Q: The target is a jacalin-like lectin domain protein from Mycena albidolilacea, with this sequence: MTLHGGNGGEPFDDGTGGSVRPRLSAIIVRYGWRLDFIQCQYDDGTFTQGHGGEGGQEQVFQLLPDEHIVSISGRSADEVDGIQFTTNTGRQSPYFGGSGGNAFVDPAPQGMRLYSFRGRSAARVDALAPNWV

The starting binder is a nanobody: QVQLVESGGGLVRPGGSLRLSCAASGSTSRILTYGWYRQAPGKQRELVARILLFGVTKYADSVKGRFTISRDNAKNAVYLQMNSLKPEDTAVYYCNANKYGIDPEEYWGQGTQVTVSS

Here is the predicted structure of the unmutated complex.
């Protein structure tokens, strides 16, 4: 299990849910030359806390019915430079971020799906890893 | 800082139709999701329908095929078309909105009564 990015910012971990685990329905991002912000929404209308800051441009990646995320990919170094999501149907989000850093791919273990994130953040997202469930 | 105002409730016979409206006002940027919930006397509030920013919807099983949620982002409004109404649909219907951000926020309307009876 690998954090992508660096050691700046403060740690966060949105966890894997409790006995009730709503379905991930959307991911909100802000980005520019780096990933500035990330937050999950679930199909019961609840959100994780938002992680990062107000910089960059904002986009919502909404999952289709019966879709779930099976891989994250991107680029990172001292921070997360960018991120892209791939669903179980093969649909990909836009790439959210810039061209710096080194490429990574973090696929879900077989039969699992993205639930939330853990990482480090301050004004931007300093490090990120998926919480697979 | 967001107000939600429902309208369109009333009394209708079984098999009839109603259209509920909810107008959002105030600081409505970043509202990602609107929903309709209902609460009958002595029961817990339950989801009826939810609609995300780009039109993806979710419905309670009990209303699928009969109810349709829609939204008009330019007007900051959400609607619930209710067809083939049954006595079991009698409830107070509440509009719900969810805003994203570092500290996400949830807003509720005051509710509108729907009564389905002979």
């Amino acid at each position: 299990m690998t954090l992508h990015g660096g050691n700046g910012g403060e740690p966060f971990d949105d966890g894997t849910g409790g006995s009730v685990r709503p379905r991930l329905s959307a991911i909100i991002v802000r980005y520019g030359w780096r990933l500035d912000f990330i937050q999950c929404q679930y199909d019961d209308g609840t959100f994780t806390q938002g992680h990062g800051g107000e910089g960059g441009q904002e986009q919502v990646f909404q999952l289709l019915p019966d879709e779930h995320i099976v891989s994250i990919s991107g680029r990172s170094a001292d921070e997360v430079d960018g991120i892209q999501f791939t669903t179980n149907t093969g649909r990909q989000s836009p790439y959210f971020g810039g061209s710096g850093g080194n490429a990574f791919v973090d696929p879900a273990p077989q039969g699992m799906r993205l639930y939330s994130f853990r990482g480090r953040s301050a004004a931007r997202v300093d490090a990120l890893a998926p919480n697979w469930v | 800082q967001v107000q939600l105002v429902e309208s369109g409730g009333g009394l209708v016979r079984p098999g009839g139709s109603l259209r509920l409206s909810c107008a959002a006002s105030g600081s409505t940027s970043r509202i990602l999701t609107y929903g309709w919930y209902r609460q009958a006397p002595g029961k817990q509030r339950e989801l009826v329908a939810r609609i995300l920013l780009f039109g993806v919807t979710k419905y309670a099983d009990s209303v699928k095929g009969r109810f349709t949620i829609s939204r008009d982002n330019a007007k900051n409004a959400v609607y619930l078309q209710m067809n083939s109404l049954k006595p079991e649909d009698t409830a107070v219907y509440y509009c719900n909105a969810n805003k994203y951000g570092i500290d996400p926020e949830e807003y509720w309307g005051q509710g509108t009564q729907v009564t389905v009876s002979s």

Where do they meet?

A: On target strands carrying Ile28, Phe37, Gln41, Val60 and Gln62, and on loops that include Asp43, Asp44 and Phe47. The nanobody reaches this site with all three of its binding loops, the CDRs. Numbering runs sequentially along each chain, without an antibody scheme. Every structure and binding outcome here is computed rather than measured.

Q: With the starting nanobody as the baseline, what does leucine 32 to methionine do?

A: Leu32, in CDR1, rests against the target's Ile28, Gln41, Phe47 and Val60. The substitution is predicted to be harmless but no improvement, so the baseline stays. Methionine loses target Val60, which binder Phe54 picks up, and binder Arg50 and Val56 lose some packing. A flexible hydrophobic chain seems a passable substitute in this setting.

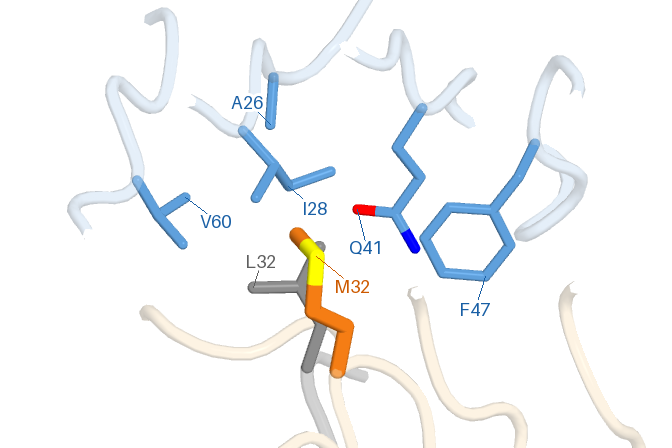
Leucine 32 to methionine, with the old side chain in gray, the new one in orange, and target residues including Ile28, Phe47 and Val60 in blue. These views use one predicted model apiece and draw its polar contacts as dashes; the text goes by what most predictions agree on, which may be fewer bonds.

Q: And tyrosine 100 to valine?

A: Tyr100, in CDR3, lies against the target's Ile28, Phe47, Glu58 and Val60, and hydrogen bonds to that glutamate. This design is predicted to bind far more weakly. No reliable arrangement of the complex emerges, so its contacts are unknown. Valine presumably cannot cover the same surface, and it has no hydroxyl.

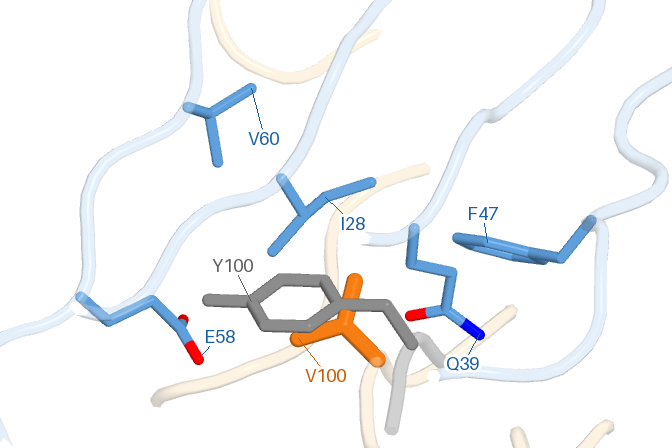
Tyrosine 100 to valine, with target Ile28, Phe47, Glu58 and Val60.

Q: What about asparagine 98 to glutamate?

A: Asn98, also in CDR3, touches the target's Gly45 and Phe47. The substitution is predicted to be very harmful, and the binder cannot be placed with confidence. A longer, negative side chain may fit poorly beside a target loop that already carries Asp43 and Asp44.

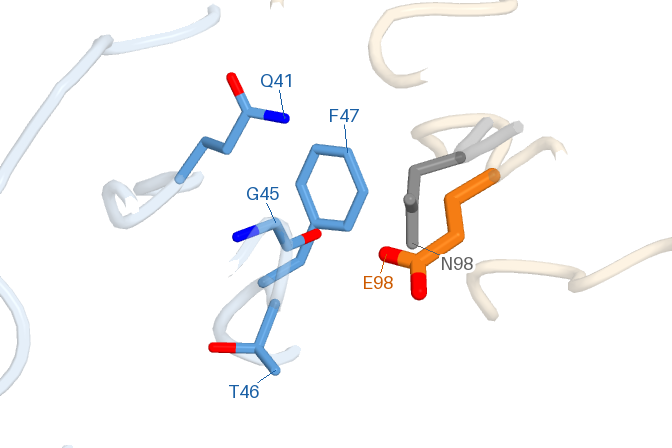
Asparagine 98 to glutamate, with target Gln41, Gly45 and Phe47.

Q: In CDR2, how does phenylalanine 54 to leucine fare?

A: Phe54 leans on the target's Gln62. The design is predicted to bind more tightly and becomes the baseline. Leu54 keeps that contact and adds a hydrogen bond from its backbone to the same glutamine, while binder Leu32 loses touch with target Ile28. The smaller side chain may let the loop settle closer.

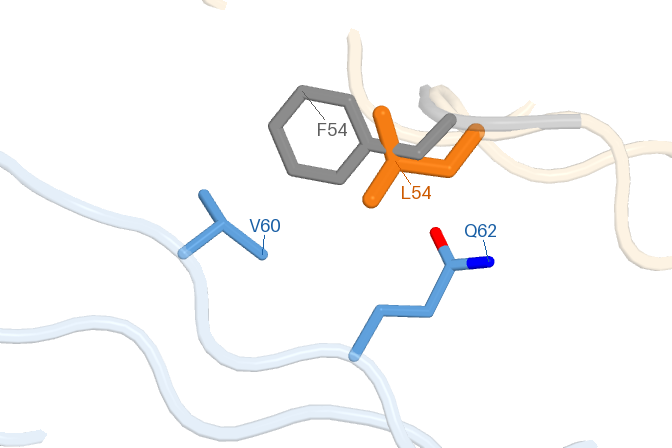
Phenylalanine 54 to leucine, with target Val60 and Gln62.

Q: What does leucine 32 to methionine do on this baseline?

A: Leu32 now touches the target's Gln41, Phe47 and Val60. Here the substitution is predicted to be harmful and is dropped. Methionine meets the same residues, so the contacts do not explain the loss. A substitution's effect can evidently depend on the surrounding sequence.

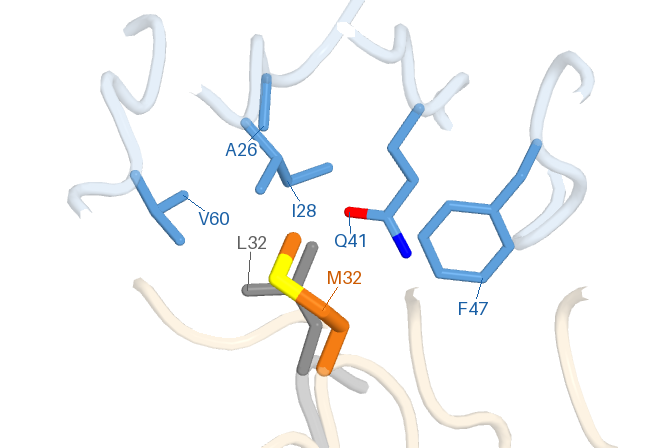
Leucine 32 to methionine, with target Ile28, Gln41, Phe47 and Val60.

Q: And leucine 52 to phenylalanine?

A: Leu52, in CDR2, contacts the target's Gln62. This design is predicted to bind far more tightly and takes over as the baseline. The ring keeps that contact and also reaches the target's Ser25, Gln41 and Asp43. Binder Leu32 regains target Ile28, and binder Leu53 meets target Val60. A broad, flat ring probably fills space that leucine leaves open, since even polar residues offer surface to pack against.

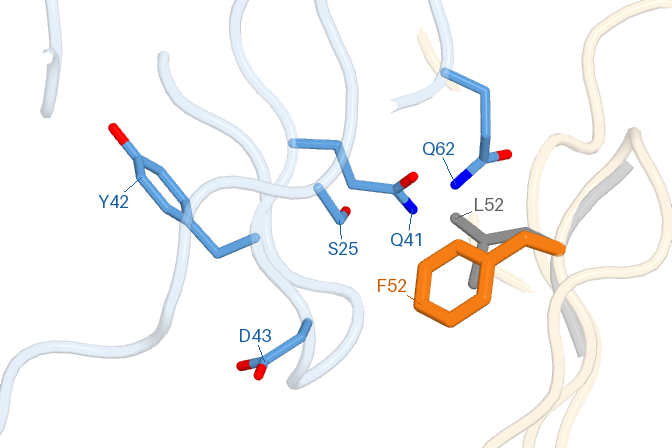
Leucine 52 to phenylalanine, with target Ser25, Gln41, Asp43 and Gln62.

Q: What happens with threonine 33 to serine?

A: Thr33, in CDR1, hydrogen bonds to the target's Gln41. The substitution is predicted to be helpful and is carried forward. Serine preserves the bond. Binder Tyr37, in the framework, gains a hydrogen bond to the backbone of target Asp44, and binder Leu53 gains packing and a backbone hydrogen bond with target Gln62. Binder Arg50 loses its bond to the backbone of target Asp43. Removing a methyl group may let the surfaces seat better.

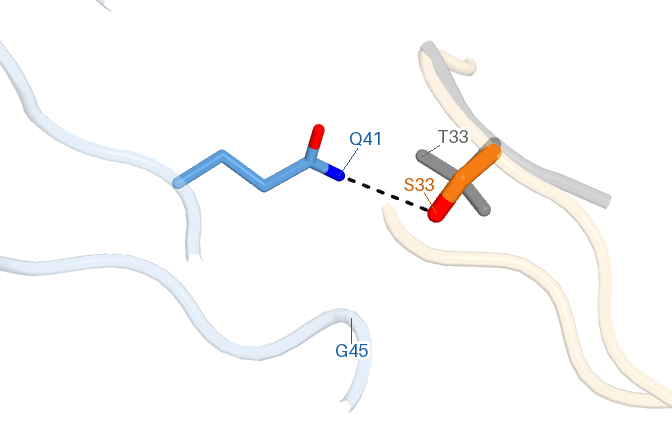
Threonine 33 to serine, with target Gln41 and Gly45.

Q: How about phenylalanine 52 to serine?

A: In this baseline Phe52 covers the target's Ser25, Gln41 and Asp43. The design is predicted to bind much more weakly. Serine trades that packing for a hydrogen bond to target Gln62, while binder Leu53 loses its backbone bond there and its contact with target Val60. A small polar group apparently cannot replace the ring's surface.

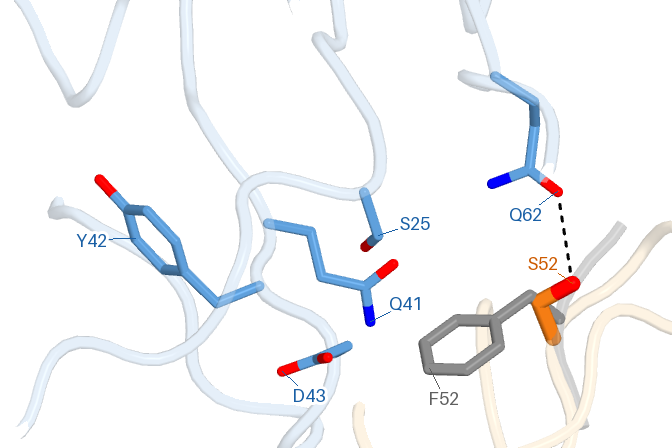
Phenylalanine 52 to serine, with target Ser25, Gln41, Asp43 and Gln62.

Q: And aspartate 103 to proline?

A: Asp103, in CDR3, only grazes the target's Gln49. Predicted binding is about unchanged, and the baseline keeps aspartate. Proline is just as peripheral. Binder Tyr100 and Ile102 gain contacts, including a hydrogen bond from the tyrosine to target Arg30. However, the binder's own Arg30 loses its salt bridge to target Glu58, and binder Tyr37 and Arg50 lose contacts with target Asp44. These shifts may cancel out.

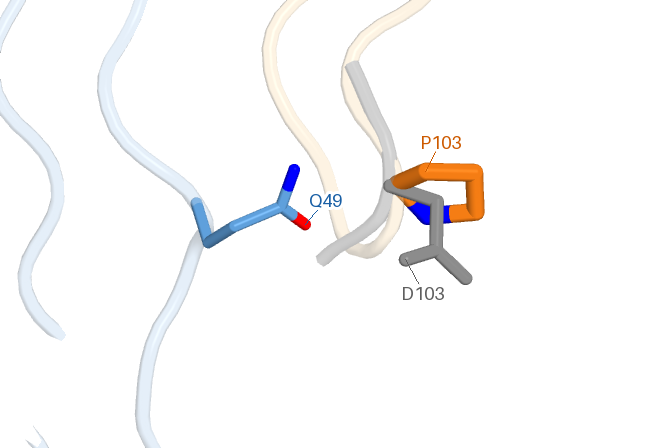
Aspartate 103 to proline, with target Gln49.

Q: What does valine 56 to glutamine do?

A: Val56, in CDR2, lightly brushes the target's Gln62, Leu63 and Pro65. The substitution is predicted to be harmful. Glutamine settles against the target's Gln62, Leu64 and Pro65, but binder Leu53 loses its hold on target Gln62, and binder Tyr37 its bond to target Asp44. The longer chain seems to make its contacts at the expense of more useful ones.

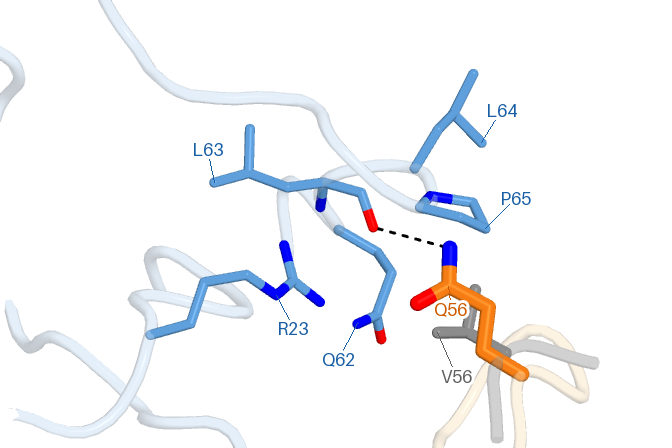
Valine 56 to glutamine, with target Gln62, Leu63, Leu64 and Pro65.

Q: What if position 52 goes back, phenylalanine 52 to leucine?

A: That removes the ring lying on the target's Ser25, Gln41 and Asp43. The design is predicted to bind more weakly, so phenylalanine stays. Leucine touches target Gln62 instead, and binder Leu54 recovers a backbone bond to it, but binder Leu53 loses packing and binder Tyr37 its hydrogen bond. The loss is smaller than with serine, which suggests that hydrophobic bulk matters here.

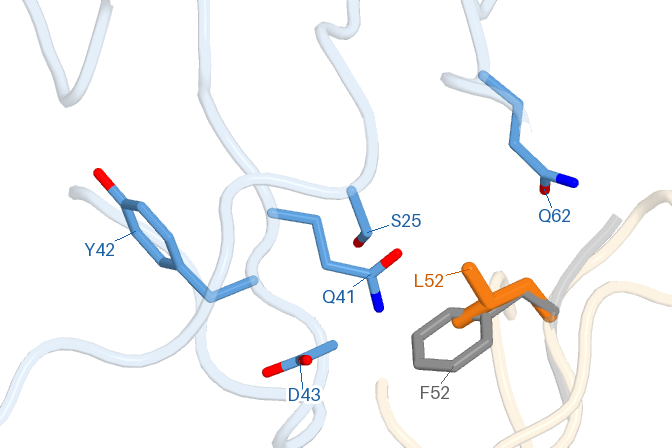
Phenylalanine 52 to leucine, with target Ser25, Gln41, Asp43 and Gln62.

Q: And leucine 32 to phenylalanine?

A: Leu32 sits among the target's Ile28, Gln41, Phe47 and Val60. The substitution is predicted to be very harmful, leaving no trustworthy model of the complex. A rigid ring is probably too large for this space.

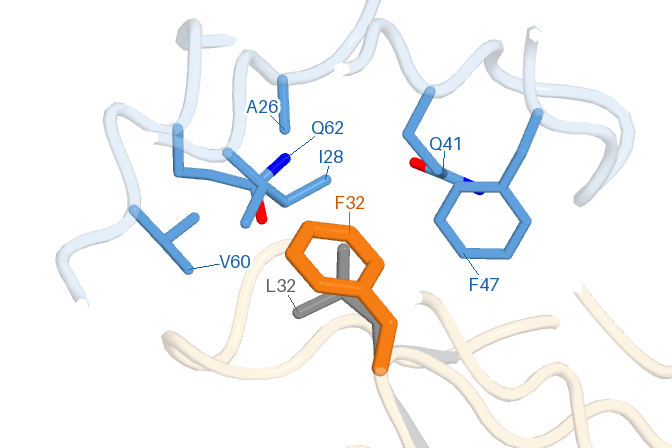
Leucine 32 to phenylalanine, with target Ile28, Gln41, Phe47 and Val60.

Q: How does leucine 53 to methionine fare?

A: Leu53, in CDR2, touches the target's Val60 and Gln62, and its backbone hydrogen bonds to the latter. The substitution is predicted to be harmless, without displacing the baseline. Methionine keeps all these interactions, plausibly because it is similar in size and the bond needs no particular side chain.

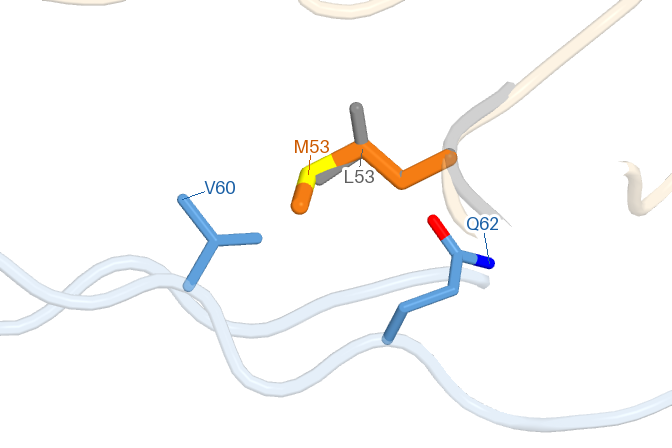
Leucine 53 to methionine, with target Val60 and Gln62.

Q: What about leucine 54 to threonine?

A: Leu54 rests on the target's Gln62. This design is predicted to bind far more weakly. Threonine still touches that glutamine, but binder Leu53 loses its backbone bond and its packing against target Val60 and Gln62. A short polar side chain that branches near the backbone may shift the loop and pull its neighbor away.

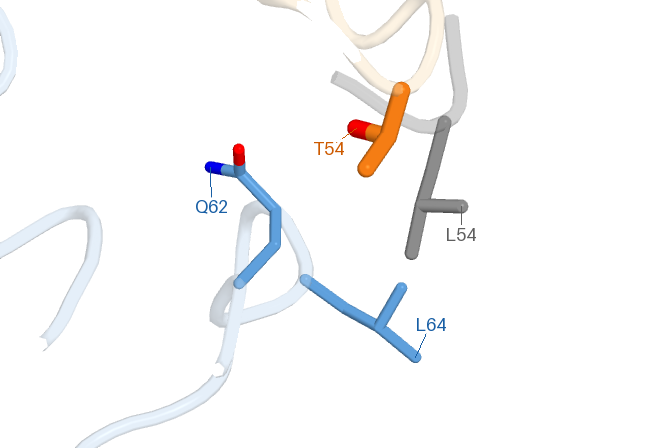
Leucine 54 to threonine, with target Gln62 and Leu64.

Q: And the binder's arginine 30 to proline?

A: This CDR1 arginine forms salt bridges with the target's Glu54 and Glu58, though it lies near the like charge of target Arg30. The substitution is predicted to be very harmful, and the binder's position becomes uncertain. Proline removes the charge and constrains the backbone, and either could be responsible.

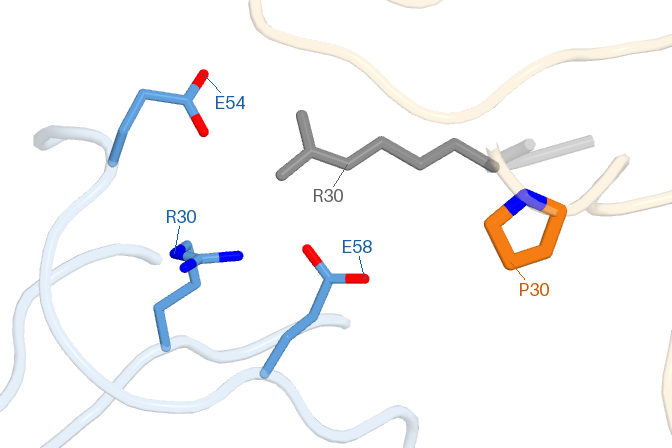
Arginine 30 to proline, laid onto the earlier design's pose, with target Arg30, Glu54 and Glu58.

Q: What happens with leucine 32 to tyrosine?

A: Leu32 again starts against the target's Ile28, Gln41, Phe47 and Val60. The design is predicted to bind much more weakly. Tyrosine retains only target Gln41 and Phe47. Binder Val56 gains contact with target Gln62, but binder Leu53 loses its packing there, binder Phe52 loses target Gln41, and binder Arg30 loses its salt bridge to target Glu54. As with phenylalanine, the ring probably crowds the site.

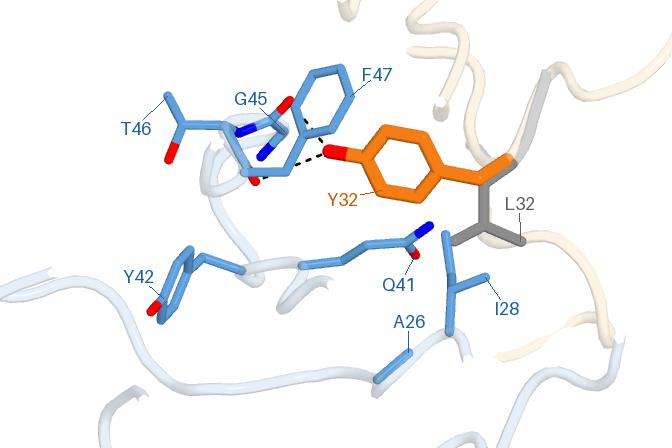
Leucine 32 to tyrosine, with target Ile28, Gln41 and Phe47.

Q: Which design is best overall?

A: The one combining threonine 33 to serine, leucine 52 to phenylalanine and phenylalanine 54 to leucine. It is predicted to bind far more tightly than the start, with a confidently modelled interface. Its sequence is: QVQLVESGGGLVRPGGSLRLSCAASGSTSRILSYGWYRQAPGKQRELVARIFLLGVTKYADSVKGRFTISRDNAKNAVYLQMNSLKPEDTAVYYCNANKYGIDPEEYWGQGTQVTVSS

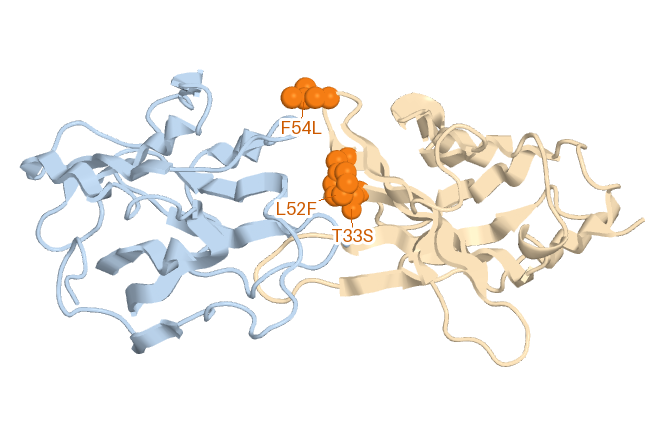
The whole final complex, with the target in pale blue, the binder in pale orange and the side chains that differ from the start as orange spheres.

Q: So what does this target want from a binder?

A: The predictions favor covering the target's Ile28, Phe47 and Val60 with binder Leu32 and Tyr100. In CDR2 they favor an aromatic ring at 52, leucine or methionine at 53 with its backbone bonded to target Gln62, and leucine at 54. The preferred polar residues on the binder are a small serine at 33 facing target Gln41, a neutral asparagine at 98, and an arginine at 30 paired with target Glu54 and Glu58. The model also pairs binder Lys58 with target Asp43, and bonds the backbones of binder Gly101 and Ile102 to target Gln39 and Gly50, though no substitution tests these.

On the binder, the predictions argue against rings at 32, where even methionine can hurt, and against smaller side chains at 52 or 100. They also disfavor threonine at 54, glutamine at 56, glutamate at 98 and proline at 30. Overall, they favor side chains that fill the available space while leaving their neighbors' contacts intact.